# Fitting a helical minibinder to a mixed hydrophobic and charged surface

The site on this target, the triphosphoribosyl-dephospho-CoA protein from Sulfolobaceae, mixes tyrosine, proline and aliphatic side chains with lysine, arginine and histidine. A binder has to cover the nonpolar surface without stripping water from polar groups and leaving them unpaired. All structures and outcomes here were computed, and none was measured in a laboratory.

Target sequence: MTKMLEGLLDLCNDVSYILSQASIIESYIFKPGNASRSQDLVNVKYIDIVKSALISSTYYKELCIRGFRGISRIYDTLVELVTRSNKFGFEYQLFGTYLLIAPFAYEAAKINNVFELRKKAAKLLRSLGALETRWFLDALKELNLKYLGKLSSMDYREIENIDFFTLMEFSSKYDIVALNMVNDYSITFAAYKVIKEGLCGLERDVQRAFLYILSNYPDTLIYKKYGAHAALEASKVARLVFSGDCPSSNELEWLNKYLINNNFNPGSTADLIASALAIYYLDEWYGKKGNPHSGFSV

Starting 76-residue minibinder: MKTKAEKRKEDVEDLLDFVIDELEEDEDNPENYQKILEVYKTLKQQLDDALSNSDNPDSAFDEIEEIIFLIALNGR

The two are predicted to dock like this:
Amino acid sequence: MTKMLEGLLDLCNDVSYILSQASIIESYIFKPGNASRSQDLVNVKYIDIVKSALISSTYYKELCIRGFRGISRIYDTLVELVTRSNKFGFEYQLFGTYLLIAPFAYEAAKINNVFELRKKAAKLLRSLGALETRWFLDALKELNLKYLGKLSSMDYREIENIDFFTLMEFSSKYDIVALNMVNDYSITFAAYKVIKEGLCGLERDVQRAFLYILSNYPDTLIYKKYGAHAALEASKVARLVFSGDCPSSNELEWLNKYLINNNFNPGSTADLIASALAIYYLDEWYGKKGNPHSGFSV
Amino acid sequence: MKTKAEKRKEDVEDLLDFVIDELEEDEDNPENYQKILEVYKTLKQQLDDALSNSDNPDSAFDEIEEIIFLIALNGR
Repeated sequence: MTKMLEGLLDLCNDVSYILSQASIIESYIFKPGNASRSQDLVNVKYIDIVKSALISSTYYKELCIRGFRGISRIYDTLVELVTRSNKFGFEYQLFGTYLLIAPFAYEAAKINNVFELRKKAAKLLRSLGALETRWFLDALKELNLKYLGKLSSMDYREIENIDFFTLMEFSSKYDIVALNMVNDYSITFAAYKVIKEGLCGLERDVQRAFLYILSNYPDTLIYKKYGAHAALEASKVARLVFSGDCPSSNELEWLNKYLINNNFNPGSTADLIASALAIYYLDEWYGKKGNPHSGFSV
Repeated sequence: MKTKAEKRKEDVEDLLDFVIDELEEDEDNPENYQKILEVYKTLKQQLDDALSNSDNPDSAFDEIEEIIFLIALNGR
């Protein structure tokens, strides 16, 4: 009993570290148009992303523990972490990232490979009911976000009673994060495969995966802020840079100038990259866990 | 020589061509690709109609771009 509990807490400490690491590394690596270690944006500072990852760590650990206890509540933690970030004097910057990664936190320690994790996380998302919708909407209101831009004309009273997965299906017409969630993390895993291939080294492979997503899917943050034309144009311009090989510094800098000059932040693409990095680091952790004689210290 | 509306139509056509060119033909489901081609032809006609017949072509172009966006995001 005591050794099993200590083993669980050790696993959940590892999971929380790994998932927060993914968000920090995503923002540490320069990506055109995003806030990163190399550049702040007007409304998004790198330091607030780091603070957001640190607060998220506590709740990733809580979700991991809930997964073992069979407690089927996920996005109440999103409401709490947003409230705590306000109390600490910064605005939470990782909303889309947390939506994507929270199901991994819940399932990760119970299994030992990322492909089974994908199946379990997708199944979890499909089971999320109207309480999860209400918590999601509460967190949006607290951040004063317009996550559901085209759906903002709908009566919130009708939306709050819709199962969370059904709301994501409806949102997926306009929102790449919702699309990824309802398609069993298909974009997360496409980006993970680019990074795992290891063609260019981690930094360039993350940048290559970023270009893959942006050139193939219009970014939702650009769409919500500037409309369909802007989002489509940004994808088309990113295709000019994306050769499928290792991107050069000159190509990345050229695309960054274009995006910055237009105030285009592909922040939804960054959320997907963070989720792919979560899978990348979990895969690495599963490999190390499988190398010891047992997967638990107990 | 080109009017503002004609340049806007060309920009929208370039985006449409970009999105359609990125869609792959699925040999296991050729009917899906044929449906995509029918959508492409319909949108090209709607762009021509908006330029020629609409009192407010920019509004029609905006609506067509929303459809192009939906195709791009959900293009599989």

Initially, the binder's first helix laid L15 against target H229 and L232, and F18 against target S235, K236 and R239, while its E22 formed a salt bridge with that arginine. Its third helix supplied E65, E66, I68, F69, L70, A72 and L73. Each candidate was made from the running best and compared with it.

## 1. F18L and L70A

Introducing F18L and L70A left the predicted affinity about unchanged. Leucine at 18 only grazed target L232 and K236, while alanine at 70 kept target K173 but lost Y174. The hydrogen bonds from binder E65 and E66 disappeared too. New contacts, including a backbone hydrogen bond between binder D11 and target H229, may have compensated. The starting design remained the running best.

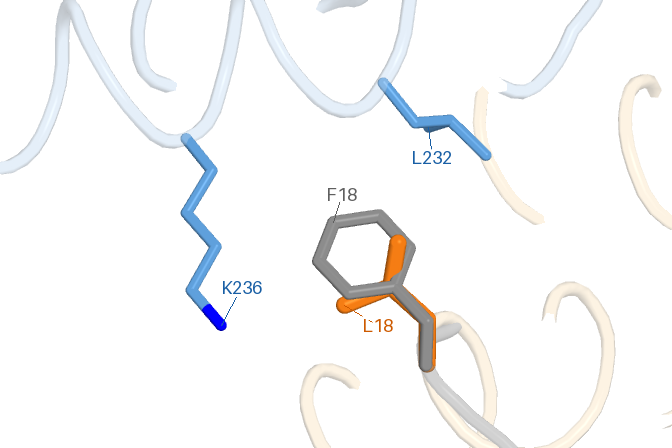
F18L near target L232 and K236, with the old binder overlaid on the new pose (old side chain gray, new orange, target residues blue). In every panel, a dashed line is a polar contact in that particular model; the text follows the consensus of the predictions, so the two can differ.

## 2. L70H and A72L

Taken together, L70H and A72L appeared to favor binding in the prediction. Histidine kept the contacts with target K173 and Y174 and added a hydrogen bond to the K173 backbone. Alanine at 72 had reached only target P218, whereas leucine also met N216, Y217 and L232, plausibly burying more surface. Either change could have supplied the gain, and both were carried forward.

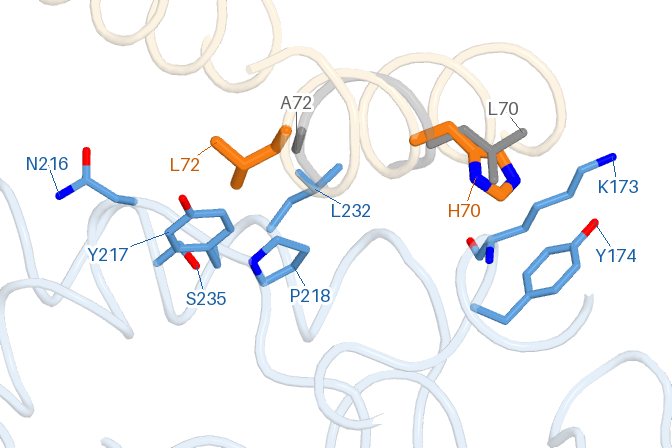
L70H and A72L with target K173, Y174, N216, Y217, P218 and L232.

## 3. F69V and R76L

With F69V and R76L, predicted binding deteriorated sharply. Binder F69 had sat among target P218, T220, Y223, A228, A231 and L232, while the binder's terminal R76 had no steady partner. The candidate could not be placed reliably. Valine was probably too short to replace the ring, although the two changes were not separated. Neither was kept.

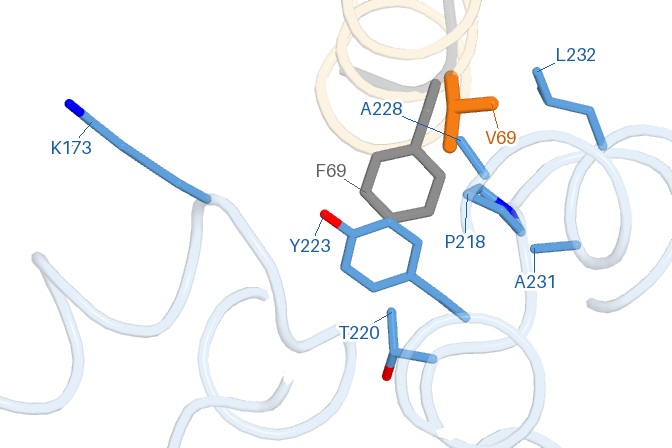
F69V overlaid on the earlier pose, among target P218, Y223, A228 and L232.

## 4. F69W and L72M

The candidate carrying F69W and L72M was predicted to fall far behind the running best, and was dropped. No dependable arrangement emerged. Both original side chains had touched target P218 and L232, so a bulkier indole beside a more flexible methionine may have spoiled a shared fit, even though both replacements were hydrophobic.

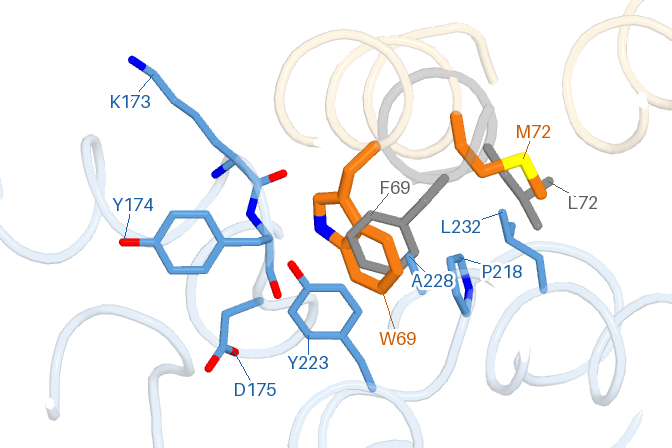
F69W and L72M with target Y174, P218, Y223 and L232.

## 5. F18Q and I68Y

The computed verdict on F18Q with I68Y was strongly detrimental. Glutamine removed the ring lying along target S235, K236 and R239, and tyrosine added bulk where isoleucine had met target L232. With no trustworthy pose to inspect, lost packing and crowding were both only possible explanations. The pair was discarded.

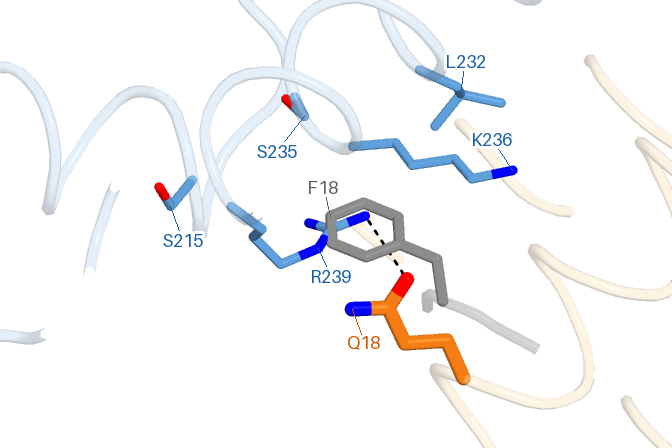
F18Q beside target S235, K236 and R239.

## 6. E22K and I68H

As modelled, E22K with I68H probably impaired recognition severely. Histidine still touched target L232, but lysine lost the salt bridge to target R239, whose positive charge would tend to repel it. Binder L15 also came off target H229 and L232, suggesting a disturbed first helix. A new salt bridge from binder D11 to target K236 did not rescue the candidate, which was set aside.

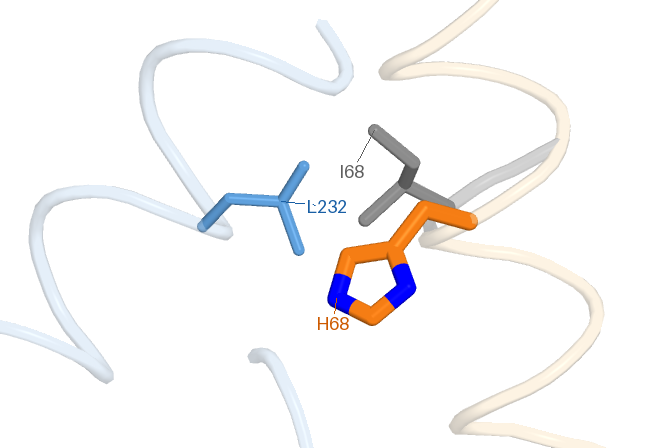
I68H beside target L232.

## 7. H70N and L73I

Introducing H70N and L73I decreased the predicted affinity. The shorter asparagine lost the hydrogen bond to the target K173 backbone and hardly reached that residue. Isoleucine, which branches closer to the backbone than leucine, exchanged target L179 and T220 for K173 and D175. Either the missing bond or the more polar surroundings could have been costly. Neither change was retained.

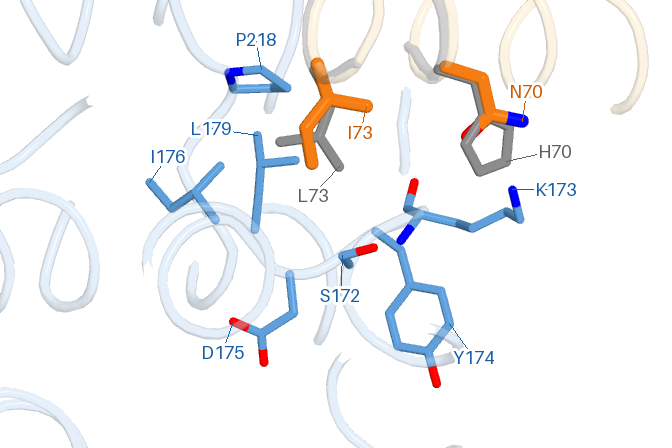
H70N and L73I with target K173, Y174, D175, I176 and L179.

## 8. E65L and L73M

As a pair, E65L and L73M appeared neutral for predicted binding. Leucine could not hydrogen-bond to target H229 but still lay against it. Methionine preserved the contacts with target Y174, I176, L179, P218 and T220 and added D175, consistent with a flexible nonpolar chain adapting to the same space. The running best stayed as it was.

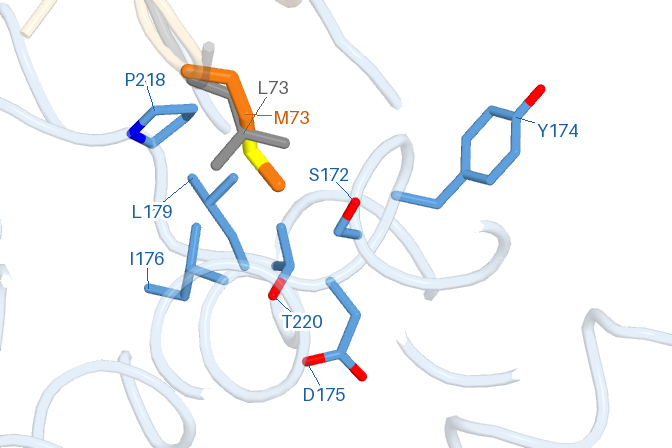
L73M among target Y174, I176, L179, P218 and T220.

## 9. E22V and E65D

For E22V with E65D, the result was a large decline in predicted binding. The binder adopted a different pose, with V22 against target F88 and D65 forming a salt bridge to target R37. The two glutamates had engaged target R239 and H229, and may have helped orient this version of the binder. Both glutamates stayed.

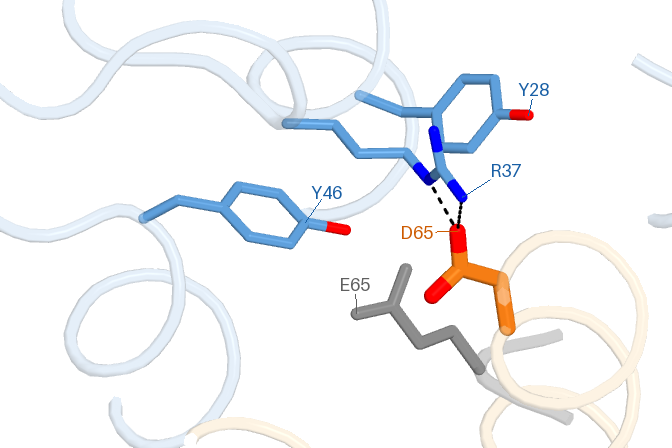
E65D near target Y28, R37 and Y46, with the old binder overlaid on the new pose.

## 10. I68S and L73K

I68S with L73K came out far behind the running best in the prediction, and was not kept. Serine removed most of the side chain that had covered target L232, and lysine brought a charge to the largely nonpolar patch around target I176, L179 and P218. Burying that charge would presumably be expensive, but the candidate's placement was too uncertain to tell.

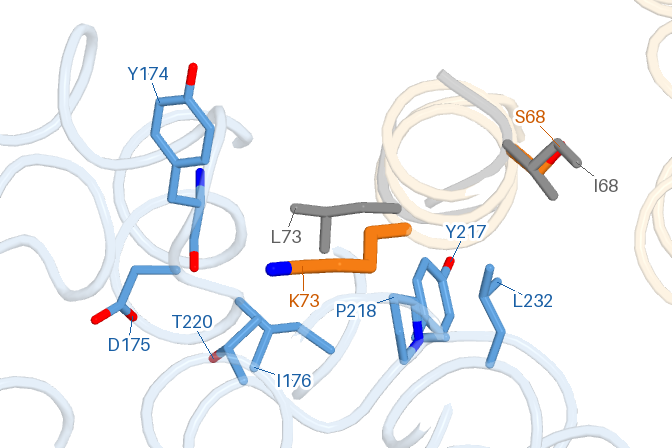
I68S and L73K overlaid on the earlier pose, near target I176, P218 and L232.

## 11. D14S and F18I

D14S with F18I was judged strongly detrimental to modelled binding. Serine gained a hydrogen bond to target K236, which aspartate had only brushed, and binder D21 paired with target R239. However, isoleucine at 18 lost target S235, binder L15 lost target H229, and binder L72 lost target N216 and L232. The polar gains apparently could not repay the looser packing, and the pair was dropped.

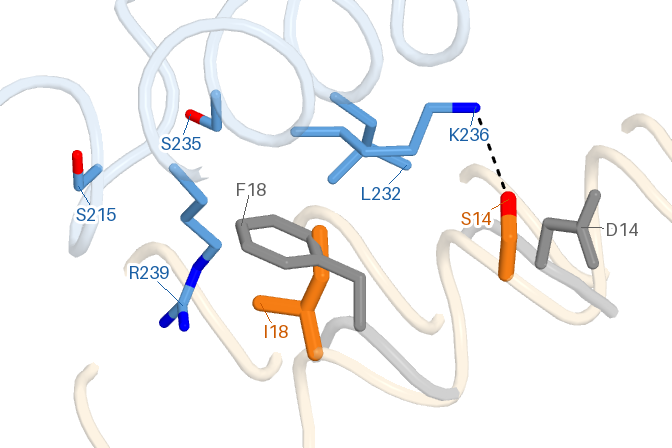
D14S and F18I with target S235, K236 and R239.

## 12. L15R and R76M

According to the prediction, L15R with R76M probably did severe harm to recognition. Binder L15 had rested on target H229, L232 and K236, where arginine would put a positive charge beside a leucine and a lysine. That seemed the likelier cause, since binder R76 made no lasting contact, but no reliable complex was obtained. Neither change went forward.

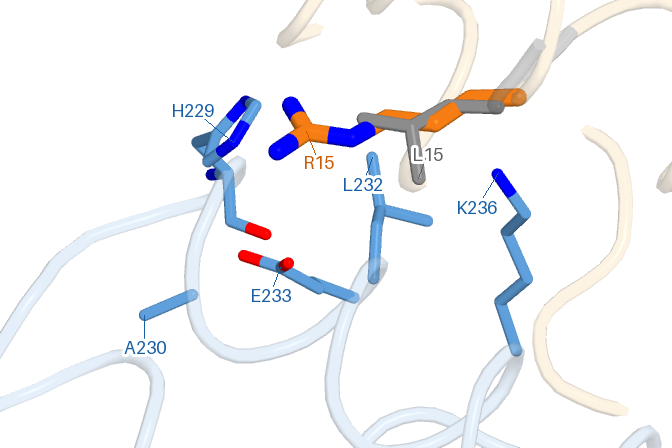
L15R overlaid on the earlier pose, near target H229, L232 and K236.

## 13. D11S and L37K

Introducing D11S and L37K increased the predicted affinity, and this candidate became the running best. Aspartate at 11 had skimmed target H229, and serine skimmed both H229 and E233. Binder L15 gained contact with target E233, perhaps because a repelling carboxylate had gone. Position 37, in the binder's second helix, had no steady target contact before or after, so the contacts explained little of the gain.

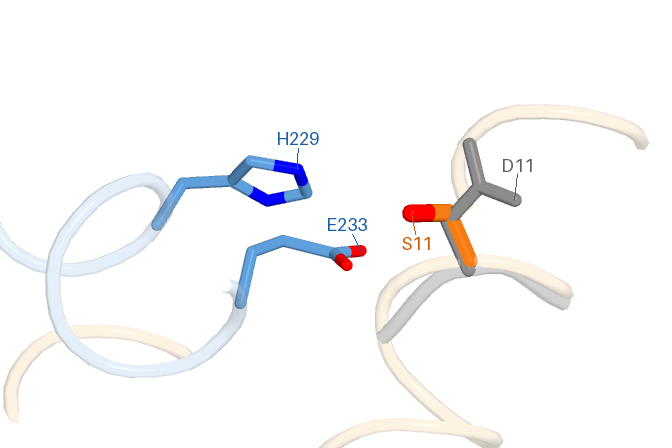
D11S beside target H229 and E233.

## 14. F18Y and E66M

In combination, F18Y and E66M appeared to disfavor binding in the model. Tyrosine kept the ring's contacts and added a hydrogen bond to the backbone of target S215. Methionine touched target Y174 and Y223 but gave up glutamate's hydrogen bond to Y223, and binder F69 lost target T220. Those losses may have outweighed the new bond. The running best was unchanged.

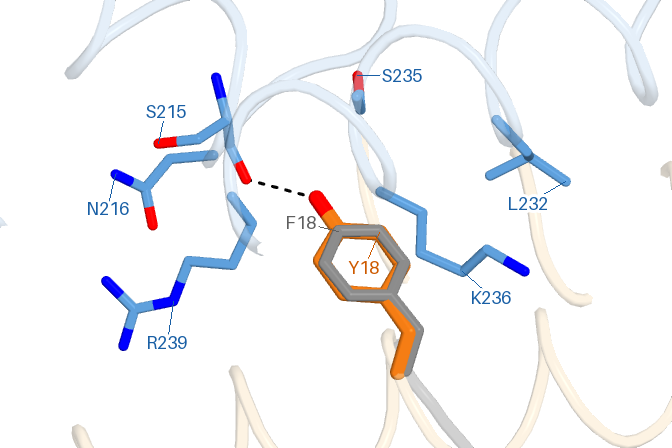
F18Y with target S215, S235, K236 and R239.

## 15. E22V and E65D

When E22V and E65D were made again, now alongside binder S11 and K37, predicted binding held steady. Valine lay against target R239, which formed a salt bridge with binder E25 instead. Binder D65 and S11 both hydrogen-bonded to target H229. The contrast with candidate 9 suggested that the effect of this pair depended on the surrounding sequence. It was not adopted.

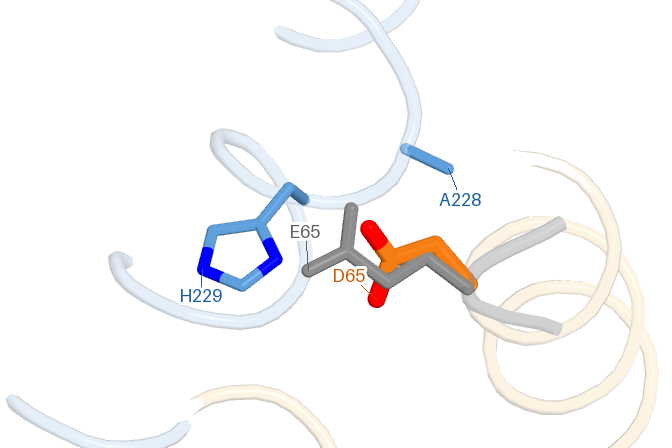
E65D beside target A228 and H229.

## 16. E22V and Q34K

E22V with Q34K was predicted to trail the running best by a wide margin, and was discarded. The pose changed, with binder V22 meeting target F88 rather than R239. Position 34, in the binder's second helix, had no stable target contact in either form. Since candidate 15 had tolerated valine, losing the E22 salt bridge could not by itself explain the result.

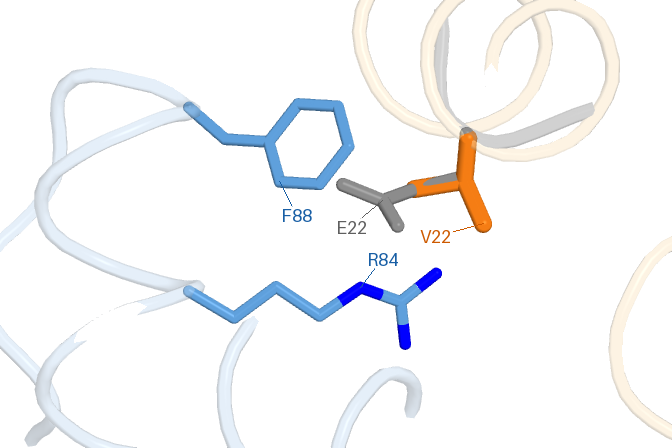
E22V near target R84 and F88, with the old binder overlaid on the new pose.

## 17. S11N and F69E

The predicted effect of S11N with F69E was strongly detrimental, and no credible pose remained. Binder S11 had only brushed target H229 and E233, whereas glutamate at 69 replaced a ring surrounded by target P218, Y223, A231 and L232. A carboxylate in that nonpolar setting was the more plausible cause. Neither change was kept.

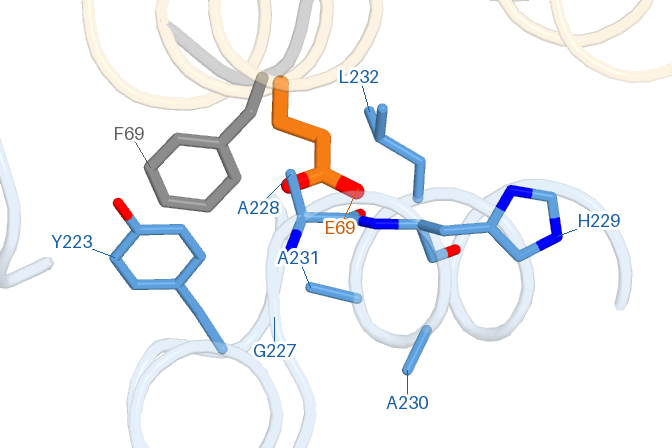
F69E overlaid on the earlier pose, near target Y223, A228, A231 and L232.

## The final design and what the target favored

The overall best was candidate 13, which carried D11S, L37K, L70H and A72L. It had a confidently modelled interface and was predicted to bind far better than the starting design.

Final sequence: MKTKAEKRKESVEDLLDFVIDELEEDEDNPENYQKIKEVYKTLKQQLDDALSNSDNPDSAFDEIEEIIFHILLNGR

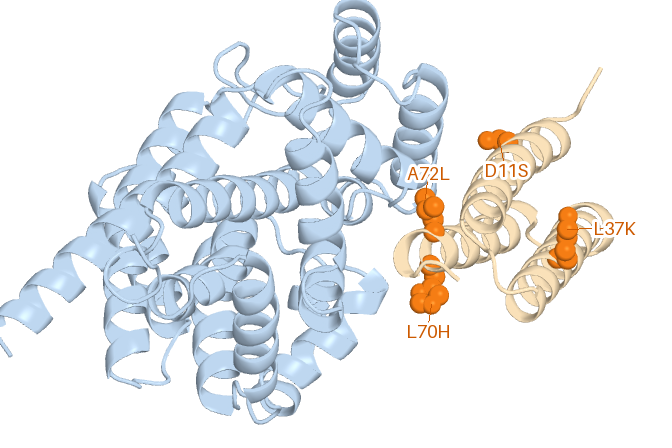
The final complex, with the target pale blue, the binder pale orange and the side chains that differ from the start as orange spheres.

The predictions favored a hydrophobic core on the binder's third helix: phenylalanine at 69 between target P218, Y223 and L232, isoleucine at 68 on L232, leucine at 72 reaching N216 and Y217, and leucine or perhaps methionine at 73 against I176 and L179. On the first helix, they favored leucine at 15 and phenylalanine at 18, covering the target from H229 to R239.

Around that core, the favored binder residues were polar: E66 bonded to target Y223, E65 to target H229, and E22 to target R239, although E65 and E22 were sometimes replaceable. Binder H70 still touched target K173 in the final model, but without its earlier hydrogen bond. Because all changes came in pairs, these individual preferences remained inferences. With that caveat, the predictions argued against charges at binder positions 15, 69 and 73, against resizing the ring at 69, and against trading close packing for extra polar contacts at the edge.